The site on this ArnR1-like winged helix-turn-helix domain protein, from Candidatus Lokiarchaeota, is chemically mixed. Lysines, acidic groups and amides lie beside tyrosine rings and leucine, spread over helices, strands and loops. An antibody Fv has to cover the nonpolar patches while finding partners for the polar groups it takes out of water.

Target sequence: MSYFFKLYRKKGVNETLDVLNNYKGKACKQSEFFQNLKDRESYLNSFFRVKDELLKYKLIAYRLDNDNEKVIYITEKGLELYNKIQEIEKIITEELSAK

Starting Fv: VH: DVQLQESGPSLVKPSQTLSLTCSVTGDSITNGNWSWIRKFPGNRLEYMGFVFPSGKAYYNPSLKSRISITRDTSKNQYYLDLNSVTTEDTATYYCANGAGDYWGQGTLVTVSA VL: DIVLTQSPATLSVTPGNSVSLSCRASQSVRKNLHWYQQKSHESPRLLIKYASTLESGIPSRFSGSGSGTDFTLSINSVETEDFGMYFCQQDYQTPYTFGGGTKLEIK

Predicted complex (target, then binder):
Amino acid sequence: MSYFFKLYRKKGVNETLDVLNNYKGKACKQSEFFQNLKDRESYLNSFFRVKDELLKYKLIAYRLDNDNEKVIYITEKGLELYNKIQEIEKIITEELSAK
Amino acid sequence: DVQLQESGPSLVKPSQTLSLTCSVTGDSITNGNWSWIRKFPGNRLEYMGFVFPSGKAYYNPSLKSRISITRDTSKNQYYLDLNSVTTEDTATYYCANGAGDYWGQGTLVTVSA
Amino acid sequence: DIVLTQSPATLSVTPGNSVSLSCRASQSVRKNLHWYQQKSHESPRLLIKYASTLESGIPSRFSGSGSGTDFTLSINSVETEDFGMYFCQQDYQTPYTFGGGTKLEIK
Repeated sequence: MSYFFKLYRKKGVNETLDVLNNYKGKACKQSEFFQNLKDRESYLNSFFRVKDELLKYKLIAYRLDNDNEKVIYITEKGLELYNKIQEIEKIITEELSAK
Repeated sequence: DVQLQESGPSLVKPSQTLSLTCSVTGDSITNGNWSWIRKFPGNRLEYMGFVFPSGKAYYNPSLKSRISITRDTSKNQYYLDLNSVTTEDTATYYCANGAGDYWGQGTLVTVSA
Repeated sequence: DIVLTQSPATLSVTPGNSVSLSCRASQSVRKNLHWYQQKSHESPRLLIKYASTLESGIPSRFSGSGSGTDFTLSINSVETEDFGMYFCQQDYQTPYTFGGGTKLEIK
């Protein structure tokens, strides 16, 4: 099984990148990130299951802000992957929106 | 308090490279994404690209063969290089943070013979 | 590329009246739609983020609504300092794009 399928079959992978893409600057405080995941029907456990893999493949990263709070952000590699997935999704759904 | 300031030449000849500097105070350029945006005559805005915390850049595909965005973290500065300019590159160039809540004042660059 | 179409191109209003500015995306940007104001000789100023969230320090007479493809910026009781250009901007999908702008001018 390809690295892509091993990774993306896990529910939290796409949801994490999708949530981060919805923030300006592609980053947010971890507390805000957790709240957003909770608002999306309890995806928090799904994130913790994939967090180490997302970090290992450098698709997300952490930094500290000026107040020493953790900020989670989508990396250049993560954004590239996310955009390519949107391109694939557009190909798959193109016939549905042809009207 | 975050401040951004563009600097560089105001006049560039066709076929040359346009080079601009954004100097940042009040935040580190390793904190988040940092962007270049330009406004053409006639009020059309174009998002040119941005640099990630890693130092790698995203470029608008319309500019990919001509654009380079780099940085120097020791000076807390990031740079725009736009190669092979034409009169169509005449615009006001802005630097801004990725969230878009801090912008430089803008610098008008005219491309003419 | 996601095209943002703003209408009207120019909107003339008497101070004290209310207005709505439209931004329509060529495909869904969900809530990744932001509004900027730019007055003459100034840099753009972020007004509304995420379609409807008012940026800190922006007067409450500004509001935003919409999701997907159709978005509205509303200004309740326009003040003289509100005249200038208004741009919508999407950051849902690269390349990030701006609308063509709406000029708000005194009637």

All structures and all gains or losses in binding described here are computed, and none has been checked by experiment. The prefixes H: and L: mark the antibody's heavy and light chains, numbered sequentially along each, and residues without a prefix belong to the target. Each step modifies the parent sequence, meaning the best design up to that point.

The first step combines H:Thr30Asp, H:Phe52Thr, H:Gly98Thr and L:Gln27Ala, and it ranks far worse than the starting Fv. No reliable complex emerges, so only the old contacts can be read. H:Phe52 in CDR-H2 lies against Thr75, Glu76 and Leu79, whereas the other three residues only graze the target. Threonine cannot cover the same area as a phenyl ring, which makes it the likeliest cause, although the substitutions cannot be separated.

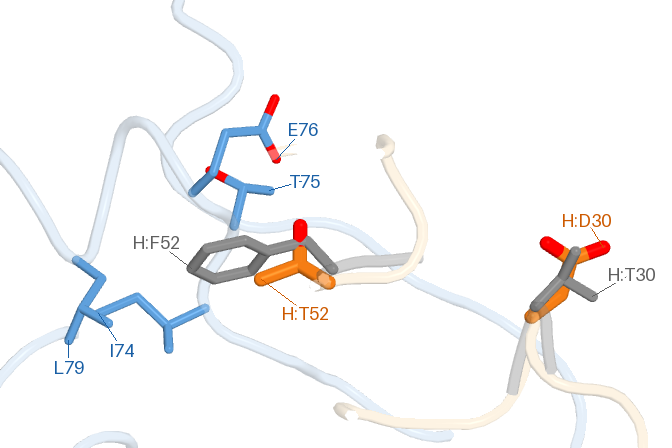
H:Phe52Thr and H:Thr30Asp are laid onto the parent pose near Ile74, Thr75, Glu76 and Leu79, with old side chains gray, new ones orange and target residues blue. Dashes in these pictures mark polar contacts in a single prediction; the text follows the consensus of the predictions, so the two can differ.

L:Asn32Pro is predicted to be harmful. In the parent sequence, this CDR-L1 asparagine forms a hydrogen bond with the backbone of Asn21 and rests against Asn22. Proline has no polar side chain to make that bond, and it also constrains the loop. Either effect could explain why the variant has no dependable binding geometry.

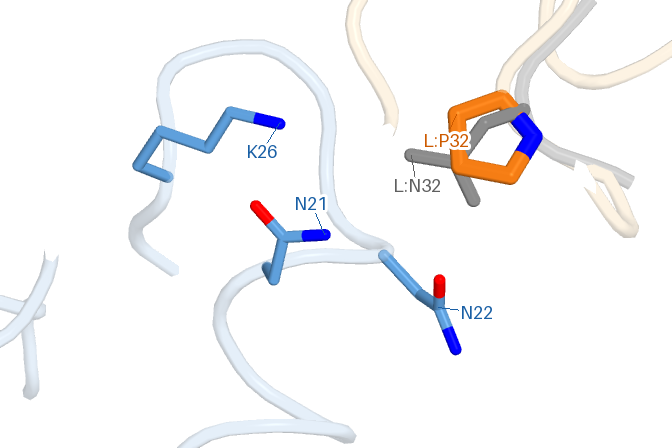
L:Asn32Pro is shown with Asn21, Asn22 and Lys26.

With L:Arg30Leu, predicted binding is greatly reduced. The CDR-L1 arginine forms a salt bridge with Asp18, though it also sits near the like charge of Arg40. Leucine removes both the attraction and the repulsion, and the complex becomes uncertain. The salt bridge appears to be worth more than any relief from the nearby positive charge.

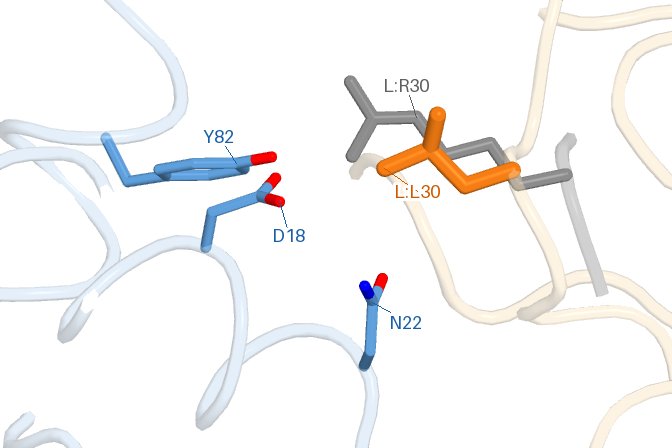
L:Arg30Leu is shown with Asp18, Asn22 and Tyr82.

Together, H:Gly32Phe, H:Pro53Leu, L:Asn32Leu and L:Tyr50Val rank far worse. L:Tyr50 in CDR-L2 normally covers Tyr23 and Lys24 and bonds to the Lys24 backbone, and valine offers neither that reach nor a hydroxyl. The set also removes the amide that meets Asn21, replaces the proline against Tyr73, and puts a ring where glycine skims Arg63. Without a trustworthy model of the variant, the loss cannot be apportioned.

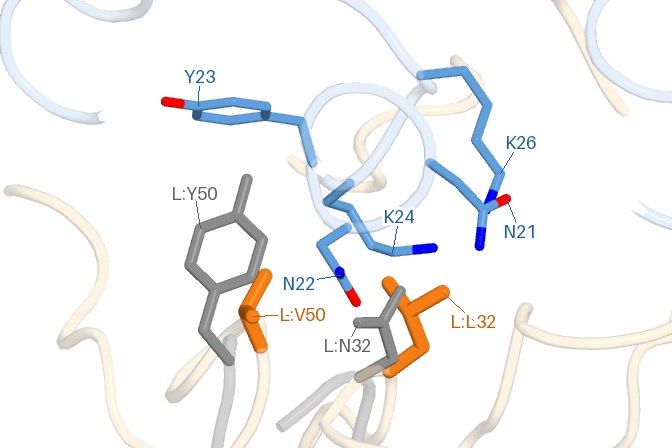
L:Asn32Leu and L:Tyr50Val are shown with Asn21, Asn22, Tyr23, Lys24 and Lys26.

The next step, H:Ser54Arg, H:Gly100Glu, L:Tyr50Phe and L:Tyr96Ser, is predicted to be very harmful. In the parent sequence H:Ser54 bonds to Glu76, H:Gly100 is at the edge of Lys24, and L:Tyr96 lies along Lys26. The new charges look complementary to Glu76 and Lys24, but no convincing complex forms. They may be poorly placed, or outweighed by losing the L:Tyr50 hydroxyl and the L:Tyr96 ring.

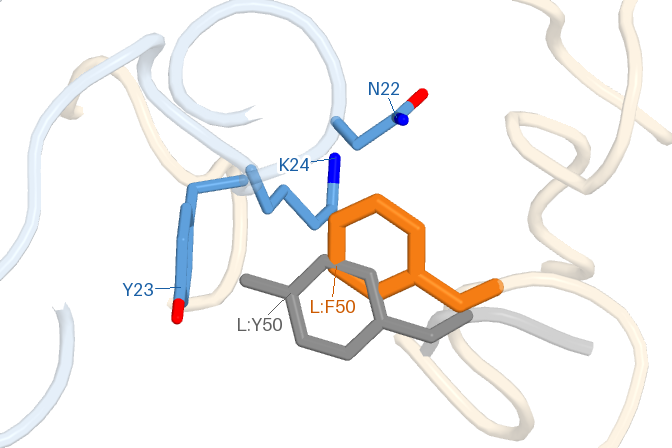
L:Tyr50Phe is shown with Asn22, Tyr23 and Lys24.

H:Asn33Asp on its own ranks far worse. This CDR-H1 asparagine makes only slight contact with Gly25 and Lys26, so the old contacts do not account for so large an effect, and the variant cannot be placed with confidence. Aspartate keeps the shape but trades a hydrogen-bond donor for a negative charge, which may be costly beside backbone carbonyls even with a lysine nearby.

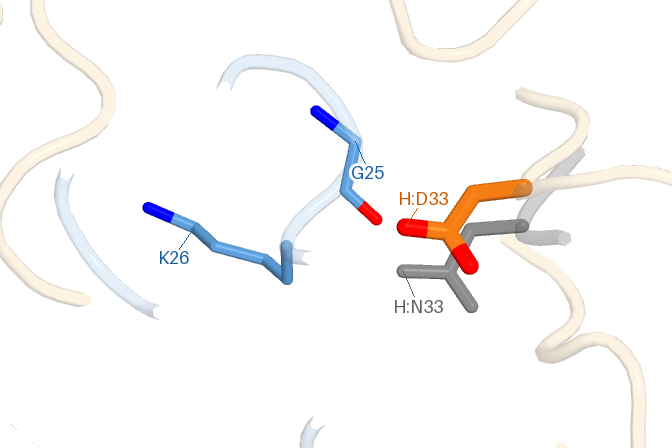
H:Asn33Asp is shown with Gly25 and Lys26.

Combining H:Phe52Lys, H:Ser54Pro, H:Gly100Val and L:Asn32Ser leaves predicted binding sharply reduced. The arrangement of the variant is unresolved. Lysine could in principle pair with Glu76, but it gives up the flat surface that covers Thr75 and Leu79. Proline cannot make the serine's bond to Glu76, serine may be too short to reach Asn21, and valine adds bulk near Lys24. Any of these may contribute.

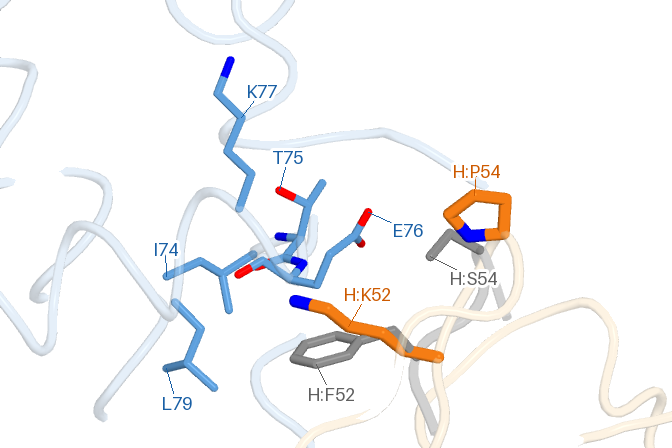
H:Phe52Lys and H:Ser54Pro are laid onto the parent pose beside Ile74, Thr75, Glu76, Lys77 and Leu79.

L:Gln89Trp is predicted to be helpful. At this CDR-L3 position, glutamine and tryptophan both make only marginal contact with Lys24. Elsewhere, H:Ser54 loses its hydrogen bond to Glu76 and L:Leu46 no longer rests on Lys24, so the contacts do not explain the gain. An indirect effect on packing between the two antibody domains is one possibility. This variant becomes the parent sequence.

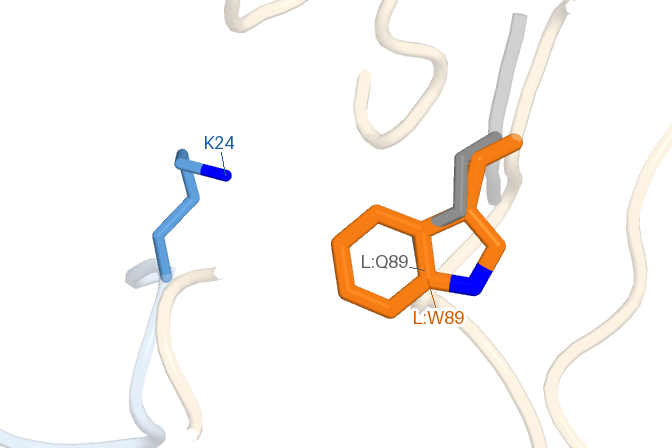
L:Gln89Trp is shown with Lys24.

Repeated on this background, L:Arg30Leu ranks far worse. The arginine still pairs with Asp18 in the new parent sequence, and replacing it again leaves no credible complex. The same result on two backgrounds strengthens the inference that Asp18 needs a charged partner here, which a hydrocarbon side chain cannot supply.

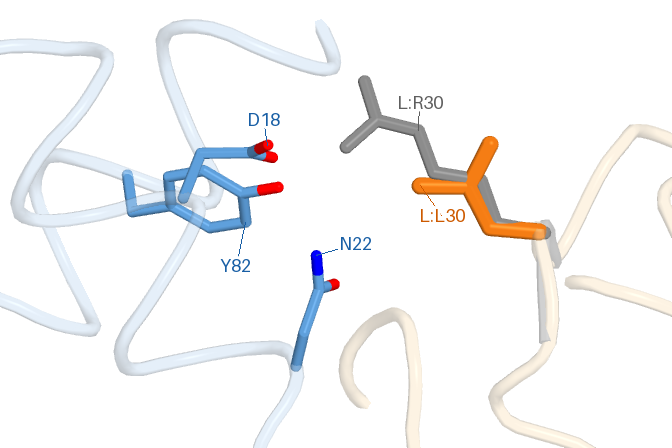
L:Arg30Leu is laid onto the parent pose near Asp18, Asn22 and Tyr82.

H:Asn33Tyr, H:Gly100Phe, L:Lys49Arg and L:Asp91Lys, made together, are predicted to be strongly harmful. L:Asp91 in CDR-L3 holds Lys26 through a salt bridge and a backbone hydrogen bond, so lysine would turn an attraction into a repulsion. H:Asn33, which now bonds to the Gly25 backbone, is also lost, and both H:Gly100 and the framework residue L:Lys49 grow larger beside Lys24. The charge reversal is an obvious suspect, but it is not isolated and the variant's geometry is uncertain.

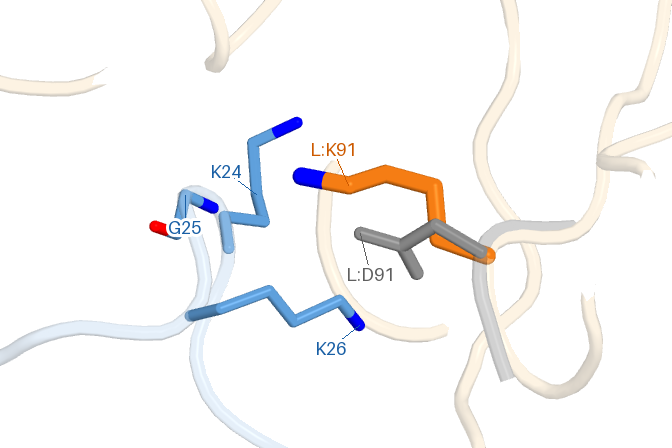
L:Asp91Lys is laid onto the parent pose beside Lys24, Gly25 and Lys26.

Predicted binding is much reduced by H:Ala99Gln. The CDR-H3 alanine sits against Lys24 and bonds to it through its own backbone. Glutamine has the same backbone atoms, yet the variant finds no well-defined placement. A reasonable reading is that the longer side chain does not fit where the loop approaches the target so closely.

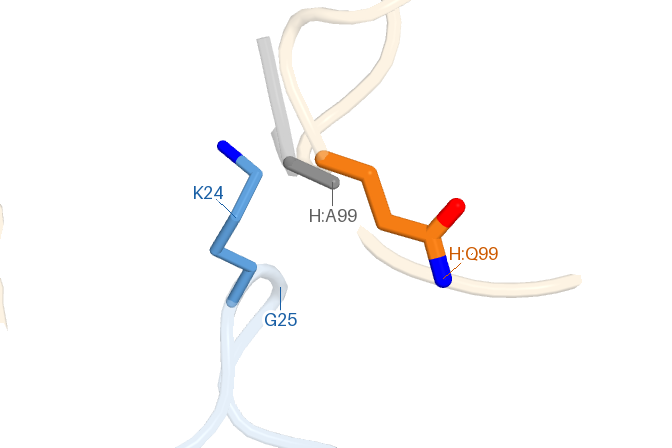
H:Ala99Gln is shown with Lys24 and Gly25.

H:Pro53Leu, now made alone, ranks far worse. Proline lies against the ring of Tyr73 on a target strand and restricts the shape of CDR-H2. Leucine is also nonpolar, but gives no reliable complex, which suggests that compactness or loop geometry matters more than hydrophobicity. This substitution may also have contributed to the loss in the earlier set that contained it.

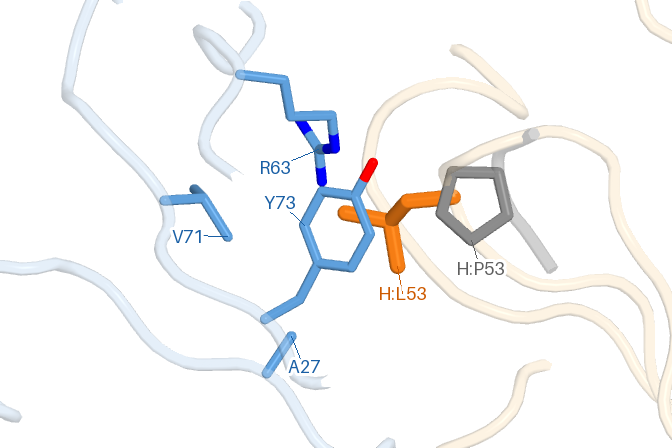
H:Pro53Leu is shown with Ala27, Arg63, Val71 and Tyr73.

A step with H:Asn31Pro, H:Gly32Phe, L:Arg30Lys and L:Tyr92Arg is predicted to be harmful. L:Lys30 preserves the salt bridge to Asp18. L:Arg92 keeps the backbone bond to Asn21, also pairs with Asp18, and adds hydrogen bonds to Asn22 and Tyr82. Against this, H:Pro31 exchanges a hydrogen bond to Asn66 for packing on Arg63 and Asp65, H:Phe32 only brushes Asp65, and L:Asn32 loses its bond to Asn21. The new polar contacts apparently fail to offset the other changes.

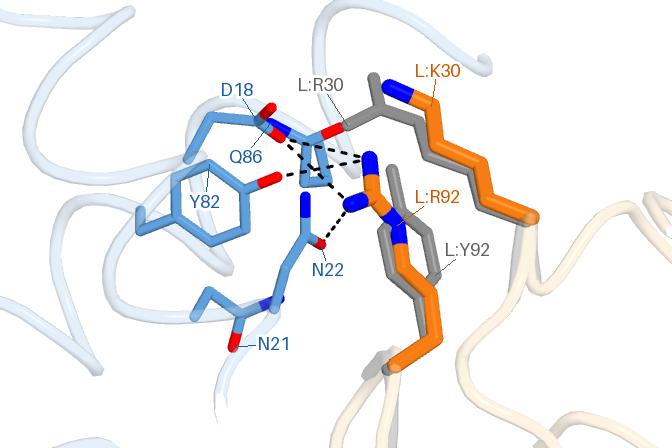
L:Tyr92Arg and L:Arg30Lys are shown with Asp18, Asn21, Asn22, Tyr82 and Gln86.

The set H:Ala57Phe, L:Arg30His, L:Asn32Leu and L:His34Gln ranks far worse. Histidine is shorter than arginine and mostly neutral, making it a poor partner for Asp18, and leucine cannot hydrogen-bond to Asn21 through its side chain. The ring of L:His34 is removed from Lys24, while a new ring appears where H:Ala57 grazes Glu76. The complex is too uncertain to interpret, though the result fits the earlier losses in CDR-L1.

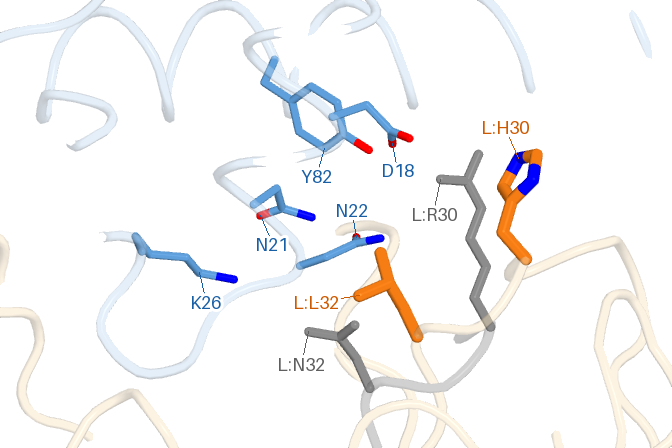
L:Asn32Leu and L:Arg30His are shown with Asp18, Asn21, Asn22, Lys26 and Tyr82.

With L:Gln93Leu, predicted binding is improved. The CDR-L3 glutamine only skims Asn83 and Gln86, whereas leucine settles against both and against Tyr82. Its neighbors also engage this helix, with L:Tyr92 now packing on Tyr82 and L:Thr94 gaining a backbone hydrogen bond to Asn83. Although these target residues are polar, their ring and methylene groups seem to offer a useful surface for a nonpolar side chain. The substitution joins L:Gln89Trp in the parent sequence.

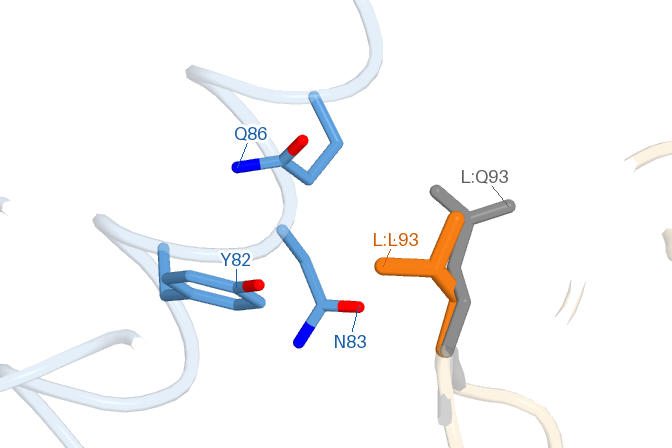
L:Gln93Leu is shown with Tyr82, Asn83 and Gln86.

H:Asn31Trp ranks worse. The indole packs against Asp65 and Val71 at the cost of the asparagine's hydrogen bond to Asn66. Nearby, H:Pro53 gains contact with Arg63 and H:Lys56 forms a salt bridge with Glu76, but H:Arg71 comes close to the like charge of Arg63. The light chain loses the L:Asn32 bond to Asn21, the L:Tyr50 contact with Tyr23 and the L:Thr94 backbone bond to Asn83. The large ring probably shifts the whole Fv.

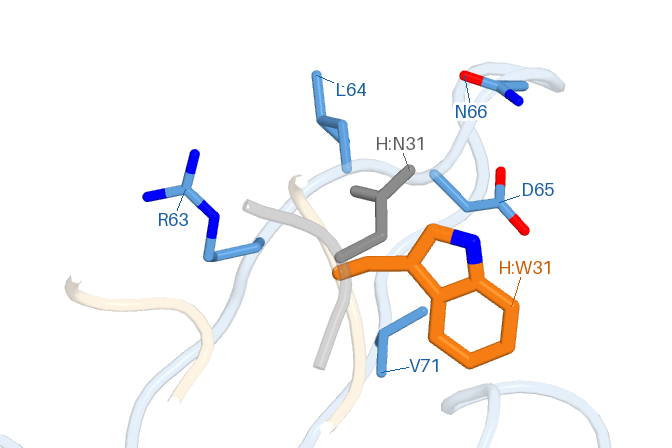
H:Asn31Trp is shown with Arg63, Leu64, Asp65, Asn66 and Val71.

The combination of H:Asp27Leu, H:Gly100Leu, L:Trp89Gln and L:Tyr92Phe is predicted to be helpful. L:Phe92 retains the backbone bond to Asn21 and the packing on Tyr82, and now reaches Gln86 too. H:Leu27 stays peripheral to Asn66, as H:Leu100 and the restored L:Gln89 do to Lys24. The framework residue L:Tyr36 regains a hydrogen bond to Lys24, while L:Leu93 loses contact with Tyr82 and L:Thr94 its backbone bond to Asn83. No single substitution can be credited, and all four pass into the parent sequence.

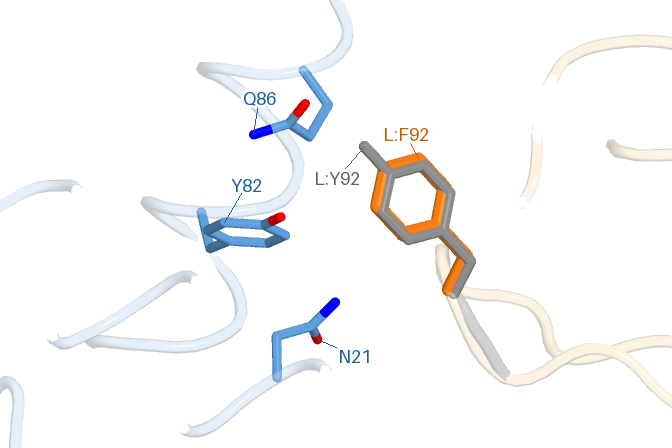
L:Tyr92Phe is shown with Asn21, Tyr82 and Gln86.

H:Pro53Ile ranks worse. Isoleucine keeps the contact with Tyr73 and extends to Arg63, so a loss of direct packing is not the explanation. As with leucine at this position, the result suggests that the small, rigid proline ring suits CDR-H2 better than a bulkier aliphatic side chain.

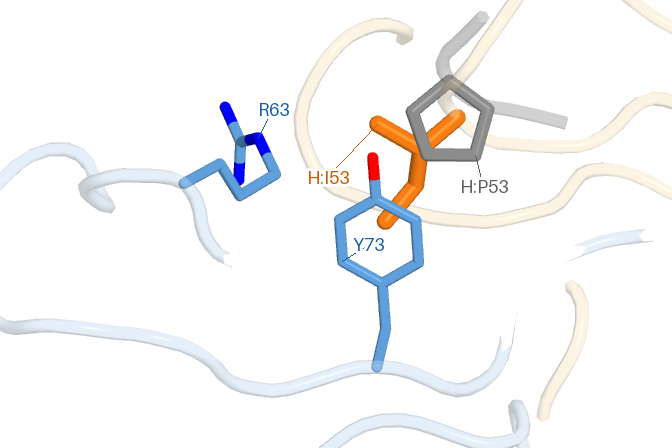
H:Pro53Ile is shown with Arg63 and Tyr73.

The best design overall carries H:Asp27Leu, H:Gly100Leu, L:Tyr92Phe and L:Gln93Leu, with L:Gln89 back to its original identity. It ranks far better than the starting Fv, and its interface is modelled with confidence.

Final Fv: VH: DVQLQESGPSLVKPSQTLSLTCSVTGLSITNGNWSWIRKFPGNRLEYMGFVFPSGKAYYNPSLKSRISITRDTSKNQYYLDLNSVTTEDTATYYCANGALDYWGQGTLVTVSA VL: DIVLTQSPATLSVTPGNSVSLSCRASQSVRKNLHWYQQKSHESPRLLIKYASTLESGIPSRFSGSGSGTDFTLSINSVETEDFGMYFCQQDFLTPYTFGGGTKLEIK

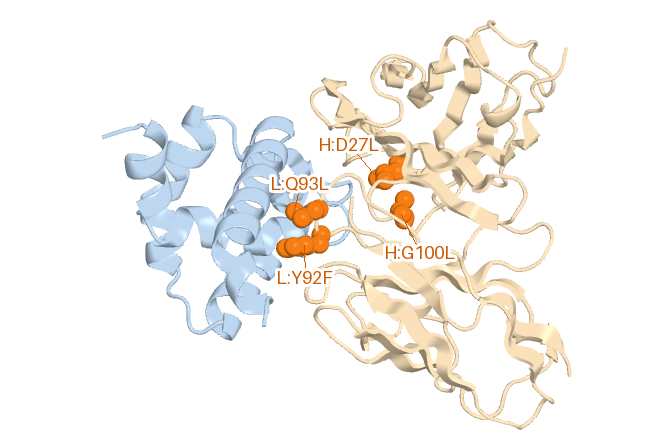
The final complex is shown with the target in pale blue, the binder in pale orange and the side chains that differ from the start as orange spheres.

The predictions favor a binder that encloses the target loop from Tyr23 to Lys26. H:Ala99, L:His34, L:Tyr36, L:Lys49 and L:Tyr50 surround Lys24, while L:Asp91 and L:Tyr96 meet Lys26, the aspartate through its backbone in the final model. Substitutions made alone support a small side chain at H:99, a neutral amide at H:33, proline at H:53 against Tyr73, a positive charge at L:30 for Asp18, and asparagine at L:31's neighbor L:32 for Asn21 and at H:31 for Asn66. The case for keeping the rings at H:52, L:50 and L:96 and the acid at L:91 rests on contacts and combined steps, so it is less certain.

The clearest predicted gain explained by contacts comes from nonpolar packing on the helix bearing Tyr82, Asn83 and Gln86. Leucine suits L:93, and in the best design it is flanked by phenylalanine at L:92 and a hydrogen-bonding threonine at L:94. The predictions argue against leaving Asp18 without a charged partner, adding an acid at H:33, or enlarging H:31, H:53 and H:99, even where a larger side chain makes new contacts.